Scientist: The target is an Actinomycetes 3'-phosphoadenosine 5'-phosphosulfate sulfotransferase (PAPS reductase)/FAD synthetase, possibly one domain of it: MTTTSLKATDTGPALRLLSLGAGVQSTTVLLLACEGEIARFDVALFADTGWEPRVVYTNLDRLASHAERKGIPVRRVSAGNIRADALDPRHRFVSMPLHTLNPDGSRGLARRQCTSEYKIIPLKKAARELLGYPHPRRVPRGVFAEQAIGISIDEFHRAKDSGLRFLRNFFPLLELGFDRARCVDFLAERGFGETVKSACVGCPFHGNAGWRWVRDNDPQGWAEAVEFDRAIRHGYPHATTHGQELRGQYFLHRSCLPLDEVDLDAPTKSRSKKHLRLITSDSADVAADSVEEDGDPDGCSPWSCRSGTPTTSERAA

The starting minibinder has 63 residues: MSKSERKRRIRRIERTLEMIREEYRKGRKAGKQLPGAKNPKESDELFKKYLKEIRNYLERRYL

This is the structural model for those sequences.
């Protein structure tokens, strides 16, 4: 089978892709392309963890229909279902960064591997397939795809390449000078103002505002998270096979209390309403993670994923 | 590309860099600093590095 005549070689990309998280920034990028403000994408790819809030899937259906009418296909890709896999004793390990409570009362956080497993790997696989070089074929030198990542200027420090020769990240919002507040206004003007962040329902990086949002706006997702929290409490015999036995307990919530016993209505301390995604100088390493819990407006994306609170209209810049 | 188009693109790059500087100044006035910086001085040094990297990126994309 011959390659397409549109394939760029030494002077440009063979494909233009969008990494679509369906949050505020990535939705803005897609709509800009739909309106001709930036060059069209060959496809927008949504990496489906299988455990997004119900409203994210509903909003994605509407967004995808709009984009397809404008000539930009939206394709969902998947490596499985993050919730079902974590509960399956045949699965190699739990990739979620669960909070741990050790018998001595000390606390920890399991390694975050969920972005790699459920977002980066399926996006990389899809890019290779679209280039015509599915695993195990090697992508030839000089053949690459460009992948748009929705990074606004107030998150400029997160603008990083993929680390893959065949997949080059680029940042349309950075190039156009869009901050998050402008993205919010842009979406509102186009009837997409109810766009929420696309963080996994059971993301352990939710702050209390994030957990309240799930409880109050996705009752099925909340029930699933409570059940999951109970089910994972004592670990998985098969999921951690690196020769170490779990000696403590796993929790979805940072407090290391059962999720349905946490007082989610207690005030949380938000460090700021941020124009720029900065942290205060009094922060420790844990506080840096806390800032992202409270202030990450766009949820999880493959190369810049940090969980945070859902976006609301009251939080406009 | 034409000389006038190159000048227009350079002006666009400079506007974006100035918007980033202004965002950083606002954050610093609010007592904030870049992730990974231990103090305000280190934050300012890290910012200069990022701004240079972003300028290089934008120049590759537009010039």
């Amino acid at each position: 089978m011959t390659t397409t005549s549109l394939k760029a070689t030494d002077t440009g990309p063979a494909l233009r892709l969008l990494s679509l998280g369906a949050g505020v920034q990535s939705t803005t990028v897609l709509l800009l392309a739909c309106e001709g403000e930036i060059a069209r994408f060959d496809v927008a790819l949504f990496a489906d963890t299988g455990w997004e809030p119900r409203v994210v899937y509903t909003n994605l259906d509407r967004l995808a229909s709009h984009a397809e009418r404008k000539g930009i296909p939206v394709r969902r890709v998947s490596a499985g279902n993050i919730r079902a896999d974590a509960l399956d004793p045949r699965h190699r390990f739990v990739s979620m960064p669960l909070h741990t409570l050790n018998p001595d009362g000390s606390r920890g956080l399991a390694r975050r591997q969920c972005t790699s497993e459920y977002k980066i790997i399926p996006l990389k696989k899809a890019a290779r397939e679209l280039l015509g070089y599915p695993h195990p074929r090697r992508v030839p030198r000089g053949v690459f795809a460009e992948q748009a990542i929705g990074i606004s200027i107030d998150e400029f420090h997160r603008a990083k390449d993929s680390g893959l020769r065949f997949l080059r990240n680029f940042f349309p919002l950075l190039e156009l000078g869009f901050d998050r507040a402008r993205c919010v206004d842009f979406l509102a003007e186009r009837g997409f103002g109810e766009t929420v962040k696309s963080a996994c329902v059971g993301c352990p990086f939710h702050g209390n505002a994030g957990w309240r949002w799930v409880r109050d706006n996705d009752p099925q997702g909340w029930a699933e998270a409570v059940e999951f929290d109970r089910a994972i409490r004592h670990g998985y015999p098969h999921a951690t096979t690196h020769g170490q036995e779990l000696r403590g307990q796993y929790f979805l919530h940072r407090s290391c209390l059962p999720l349905d016993e946490v007082d989610l209505d207690a005030p949380t301390k938000s460090r700021s309403k941020k124009h720029l995604r900065l942290i205060t100088s009094d922060s420790a390493d844990v506080a840096a993670d806390s800032v992202e819990e409270d202030g990450d407006p766009d949820g999880c994306s493959p190369w810049s994923c940090r969980s945070g609170t859902p976006t609301t209209s009251e939080r406009a810049a | 590309m034409s000389k006038s188009e190159r000048k227009r693109r350079i002006r666009r790059i400079e506007r974006t860099l100035e918007m980033i500087r202004e965002e950083y100044r606002k954050g610093r006035k609010a007592g904030k600093q870049l992730p990974g910086a231990k103090n305000p001085k280190e934050s300012d040094e890290l910012f200069k590095k990022y701004l240079k990297e972003i300028r290089n990126y934008l120049e590759r994309r537009y010039l």

Where do they meet?

Colleague: The binder's two helices and connecting loop cover target Ile153, Phe156 and His157. Its second helix also reaches target Phe170, Phe171 and the acidic Glu146 and Glu175. All structures and outcomes here are computed, not measured.

Scientist: What happens on changing binder tyrosine 50 to glutamine?

Colleague: This step is predicted to be helpful. In the second helix, tyrosine rests against target Phe156 and His157, whereas glutamine only grazes them and Met1. The pose shifts, so a slimmer polar side chain may let the helix settle better. Gln50 enters the parent sequence, the best design so far, on which the next substitution is made.

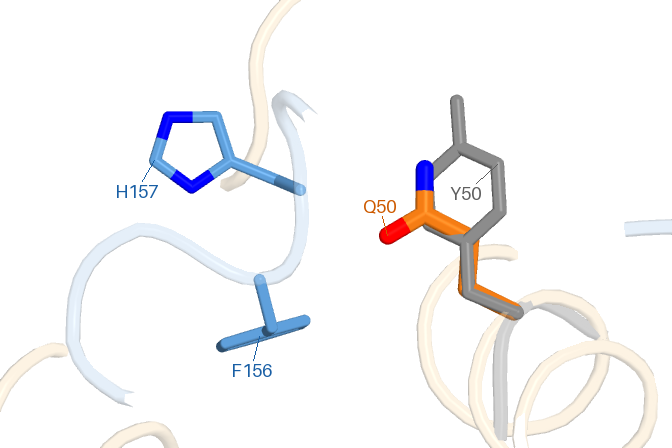
Tyrosine 50 to glutamine near target Phe156 and His157, with the old side chain gray, the new one orange and target residues blue. In every panel, a dashed line is a polar contact in that particular model; the text goes by what most predictions agree on, which may be fewer bonds.

Scientist: And tyrosine 57 to arginine, along the same helix?

Colleague: That is predicted to be harmful, so it is dropped. Tyrosine lies against target Phe170, Phe171 and Glu175, hydrogen bonding to Glu175 and the Phe171 backbone. Arginine keeps only the Phe171 packing, and the pose moves. A long, charged side chain may suit this partly aromatic patch poorly.

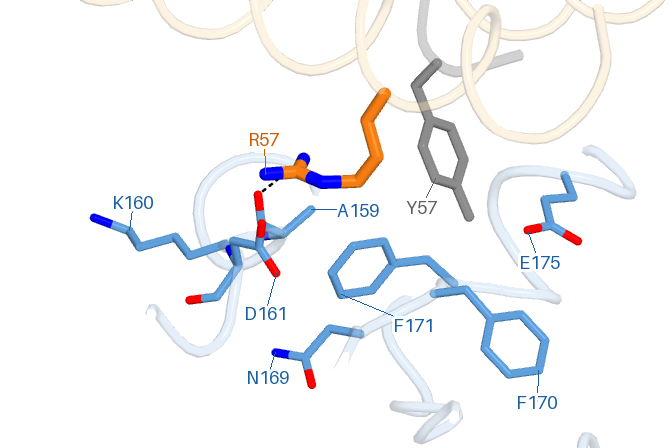
Tyrosine 57 to arginine, with target Phe170, Phe171 and Glu175.

Scientist: What about its neighbor, leucine 58 to tyrosine?

Colleague: The prediction is harmful, and leucine stays. Both residues contact target Glu175, and tyrosine adds a hydrogen bond to it. However, the pose shifts, and binder Tyr57 trades its bonds to target Phe171 and Glu175 for one to the Asn169 backbone. The larger ring may disturb its surroundings more than its bond is worth.

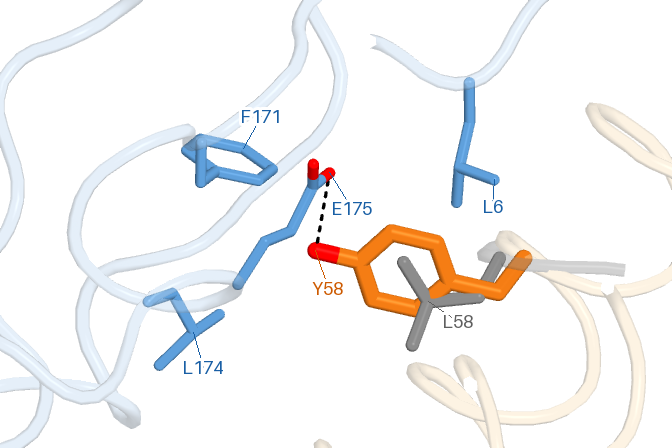
Leucine 58 to tyrosine, with target Leu6, Phe171, Leu174 and Glu175.

Scientist: In the first helix, how does arginine 12 to phenylalanine fare?

Colleague: It is predicted to be helpful and joins Gln50 in the parent sequence. Arginine brushes target Glu175 and Leu176, and phenylalanine brushes only Glu175, so direct contacts explain little. The benefit may come from the shifted pose, in which binder Ile20 reaches target Leu174 and binder Glu23 regains target Ile153, though other contacts are lost.

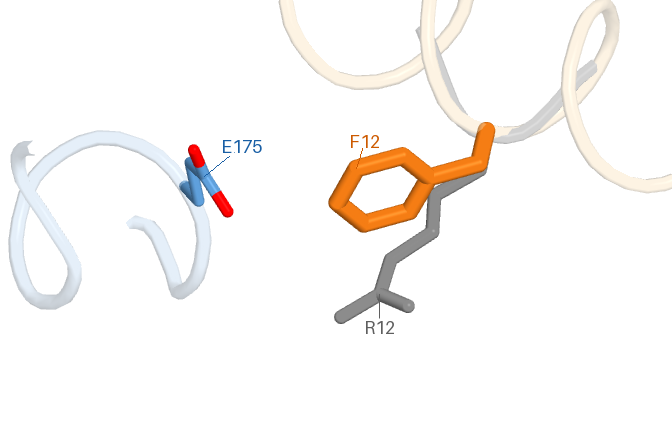
Arginine 12 to phenylalanine beside target Glu175.

Scientist: What does isoleucine 20 to phenylalanine do?

Colleague: This substitution is predicted to be very harmful and is discarded. Isoleucine, in the first helix, nestles against target Ile153, Phe156 and Leu174. With phenylalanine, the binder cannot be placed reliably. The ring may be too big for this hydrophobic patch, but there are no dependable new contacts to confirm that.

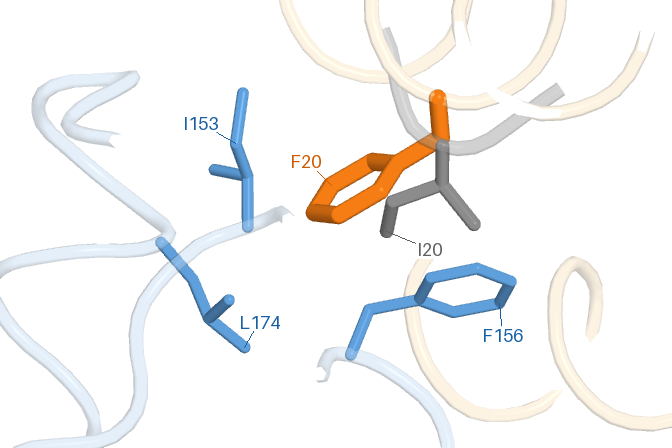
Isoleucine 20 to phenylalanine, with target Ile153, Phe156 and Leu174.

Scientist: And lysine 26 to glutamine?

Colleague: It is predicted to be harmless, with no real gain, so the parent sequence stands. Neither side chain at this first-helix position contacts the target consistently, which probably explains why removing the charge matters little.

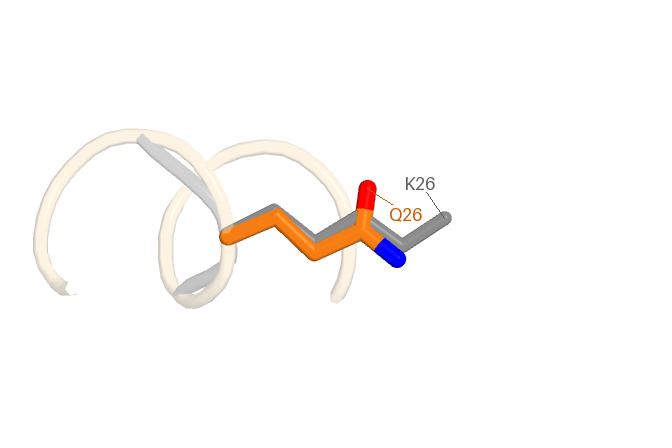
Lysine 26 to glutamine, with no target residue near enough to draw.

Scientist: Back in the second helix, what about arginine 61 to aspartate?

Colleague: The predicted effect is severely harmful, so arginine remains. It forms salt bridges with target Glu146 and Glu175 and leans on Phe170, despite the target's Arg16 nearby. Aspartate makes no lasting contact, and the binder adopts a different pose. A short, negative side chain cannot bridge those carboxylates and is probably repelled by them.

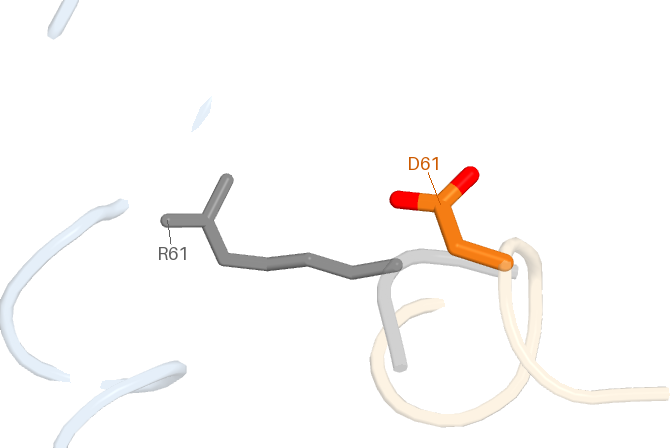
Arginine 61 to aspartate, with the old binder overlaid on the new pose and no target residue in range.

Scientist: How about threonine 16 to tyrosine?

Colleague: That step is predicted to be very harmful and is not kept. From the first helix, threonine only skims target Leu174 and Glu175, while the tyrosine variant has no trustworthy pose. Light contact need not mean spare room, and the ring may simply not fit.

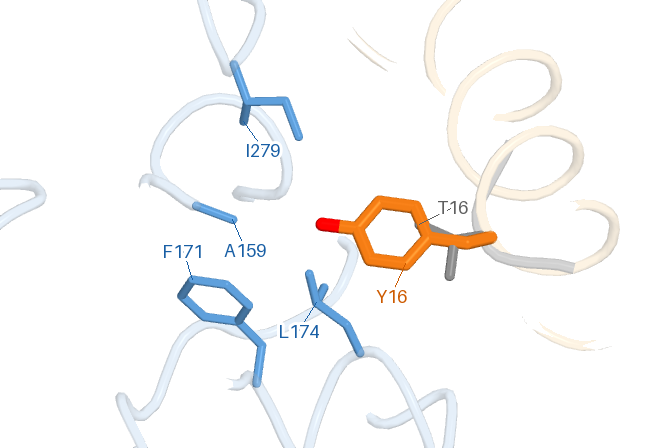
Threonine 16 to tyrosine, with target Ala159, Phe171, Leu174 and Ile279.

Scientist: One turn along, what follows from methionine 19 to histidine?

Colleague: It comes out harmless in the prediction, about level with the parent sequence, which keeps methionine. Contact moves from target Gly177 to Ile153, and binder Gln50 gains hydrogen bonds to target Lys160 and the Ala159 backbone. Extra bonds do not automatically improve a design.

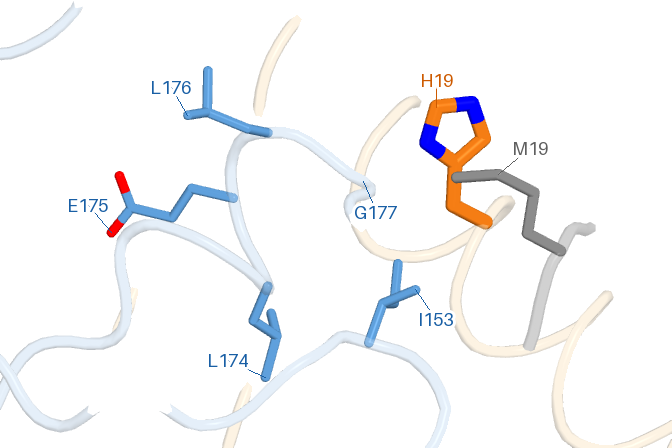
Methionine 19 to histidine, with target Ile153, Leu174 and Gly177.

Scientist: And glutamate 23 to aspartate, also in the first helix?

Colleague: It is predicted to be strongly harmful, and glutamate stays. Both touch target Ile153 and sit near the like-charged Asp179. Aspartate also meets target Asp154, the pose shifts, and binder Tyr24 loses target Phe156. The shorter chain may hold its charge awkwardly among these acids, at the expense of aromatic packing.

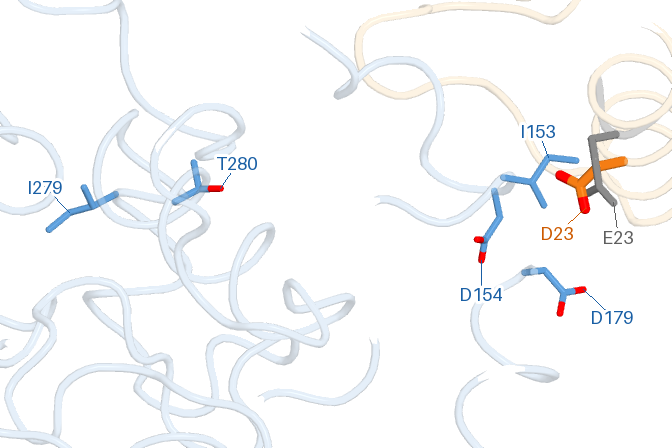
Glutamate 23 to aspartate, with target Ile153, Asp154 and Asp179.

Scientist: Near the binder's C-terminus, what about tyrosine 62 to histidine?

Colleague: A harmful result is predicted, so it is set aside. Tyrosine both lies against target Glu175 and hydrogen bonds to it, whereas histidine bonds only to its backbone. The pose moves, and binder Glu23 loses target Ile153. The smaller ring may lack the reach to engage Glu175 in the same way.

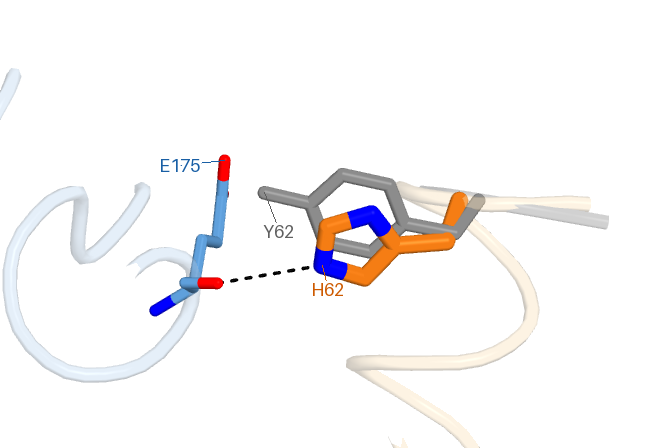
Tyrosine 62 to histidine beside target Glu175.

Scientist: And tyrosine 62 to phenylalanine?

Colleague: This too is predicted to be harmful, leaving tyrosine in place. In a shifted pose, phenylalanine touches target Ser5, Leu6 and Glu175 but has no hydroxyl for the hydrogen bond. Together, these substitutions suggest that tyrosine's bond to the Glu175 side chain matters.

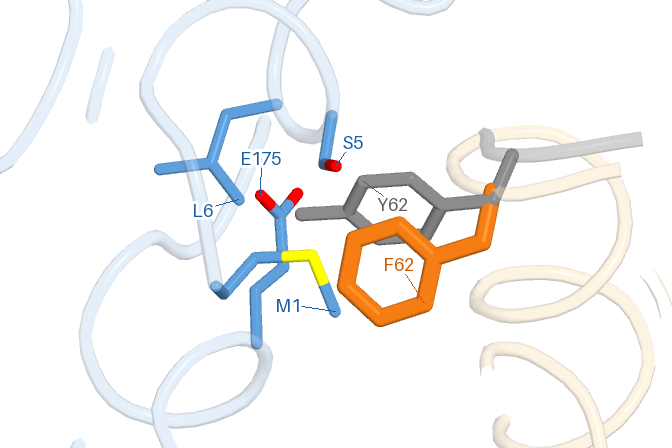
Tyrosine 62 to phenylalanine, with target Met1, Ser5, Leu6 and Glu175.

Scientist: What happens with tyrosine 57 to isoleucine?

Colleague: The step is predicted to be helpful, and Ile57 enters the parent sequence. Isoleucine gives up tyrosine's hydrogen bonds and its contacts with target Phe170 and Glu175, sitting against Asp161 and Phe171. Binder Gln50 and Glu53 gain bonds to the target backbone at Ala159 and Asp161, respectively. Arginine also loses tyrosine's bonds, in an earlier parent sequence, so the difference may be that a compact hydrophobic residue seats this helix better.

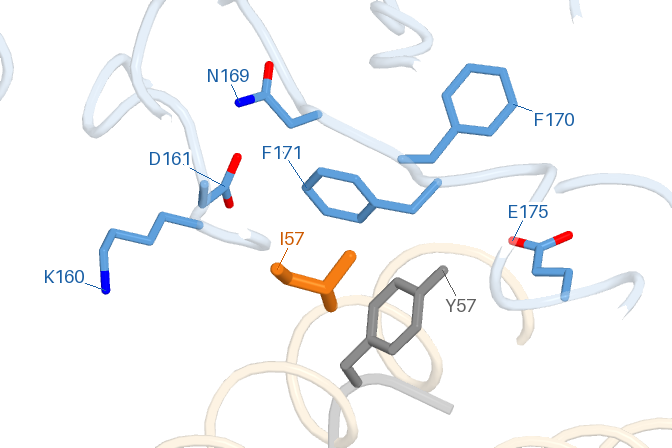
Tyrosine 57 to isoleucine, with target Asp161, Phe170, Phe171 and Glu175.

Scientist: How does arginine 9 to leucine fare, early in the first helix?

Colleague: It is predicted to be harmless but no improvement, so arginine is retained. Arginine hydrogen bonds to the backbone of target Lys7 and Ala8, while leucine finds no stable partner. Those bonds to a loop near the target's N-terminus apparently contribute little.

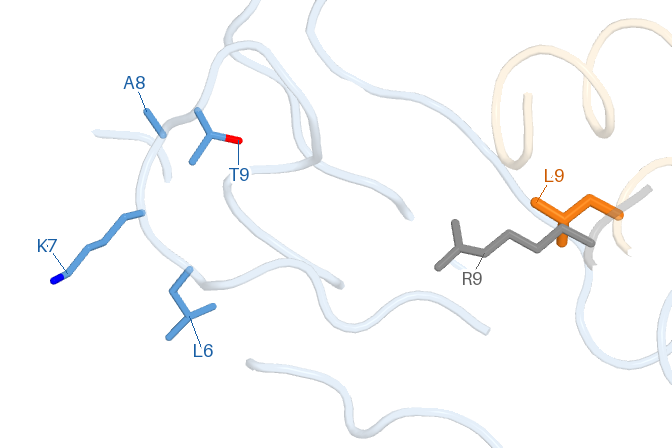
Arginine 9 to leucine, with target Leu6, Lys7, Ala8 and Thr9.

Scientist: And proline 35 to isoleucine, in the binder's loop?

Colleague: The prediction is again harmless, with essentially no change, and proline stays. Proline touches target His157, whereas isoleucine touches Ile279. One contact may compensate for the other, or neither may matter much.

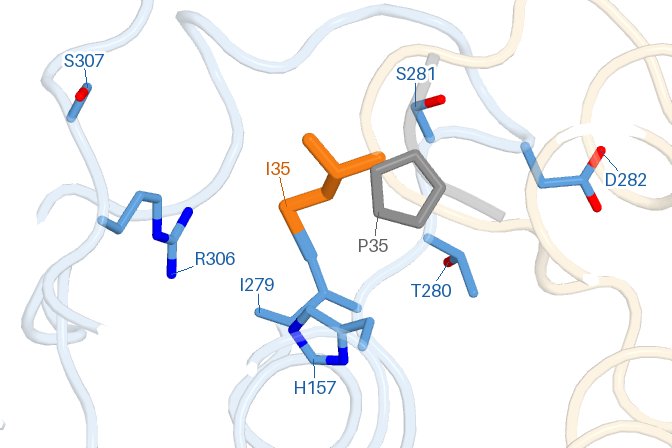
Proline 35 to isoleucine, with target His157 and Ile279.

Scientist: Which design ranks best overall?

Colleague: The one carrying Phe12, Gln50 and Ile57: MSKSERKRRIRFIERTLEMIREEYRKGRKAGKQLPGAKNPKESDELFKKQLKEIRNILERRYL

It is predicted to be far better than the start, with a confidently modelled interface.

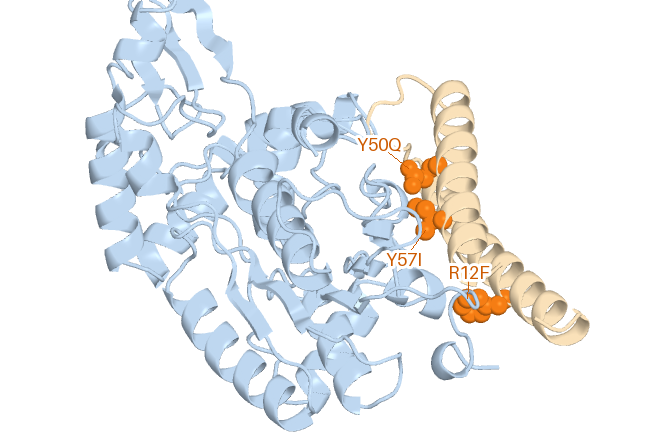
The whole final complex, with the target pale blue, the binder pale orange and side chains that differ from the start as orange spheres.

Scientist: So what does this target want from a binder?

Colleague: The predictions favor hydrophobic cover for target Phe156, supplied by binder Ile20, Tyr24, Leu34 and Phe47, though only Ile20 among these is varied here. Beside that patch, they favor glutamate over aspartate at binder position 23 and glutamine at 50, which in the best design bonds to the target backbone at Phe156 and Ala159.

Around target Phe171 and Glu175, they favor aliphatic side chains at binder positions 57 and 58. Binder Arg61 supplies a long positive side chain to bridge target Glu146 and Glu175, and binder Tyr62 offers Glu175 both a ring and a hydroxyl. Phenylalanine is preferred to arginine at binder position 12, where it ends up against target Thr3, Leu6 and Glu175.

Binder positions 9, 19, 26 and 35 tolerate the substitutions tried. The predictions argue against large rings at 16, 20 and 58, arginine at 57, a shortened acid at 23, a negative charge at 61, and histidine or phenylalanine at 62.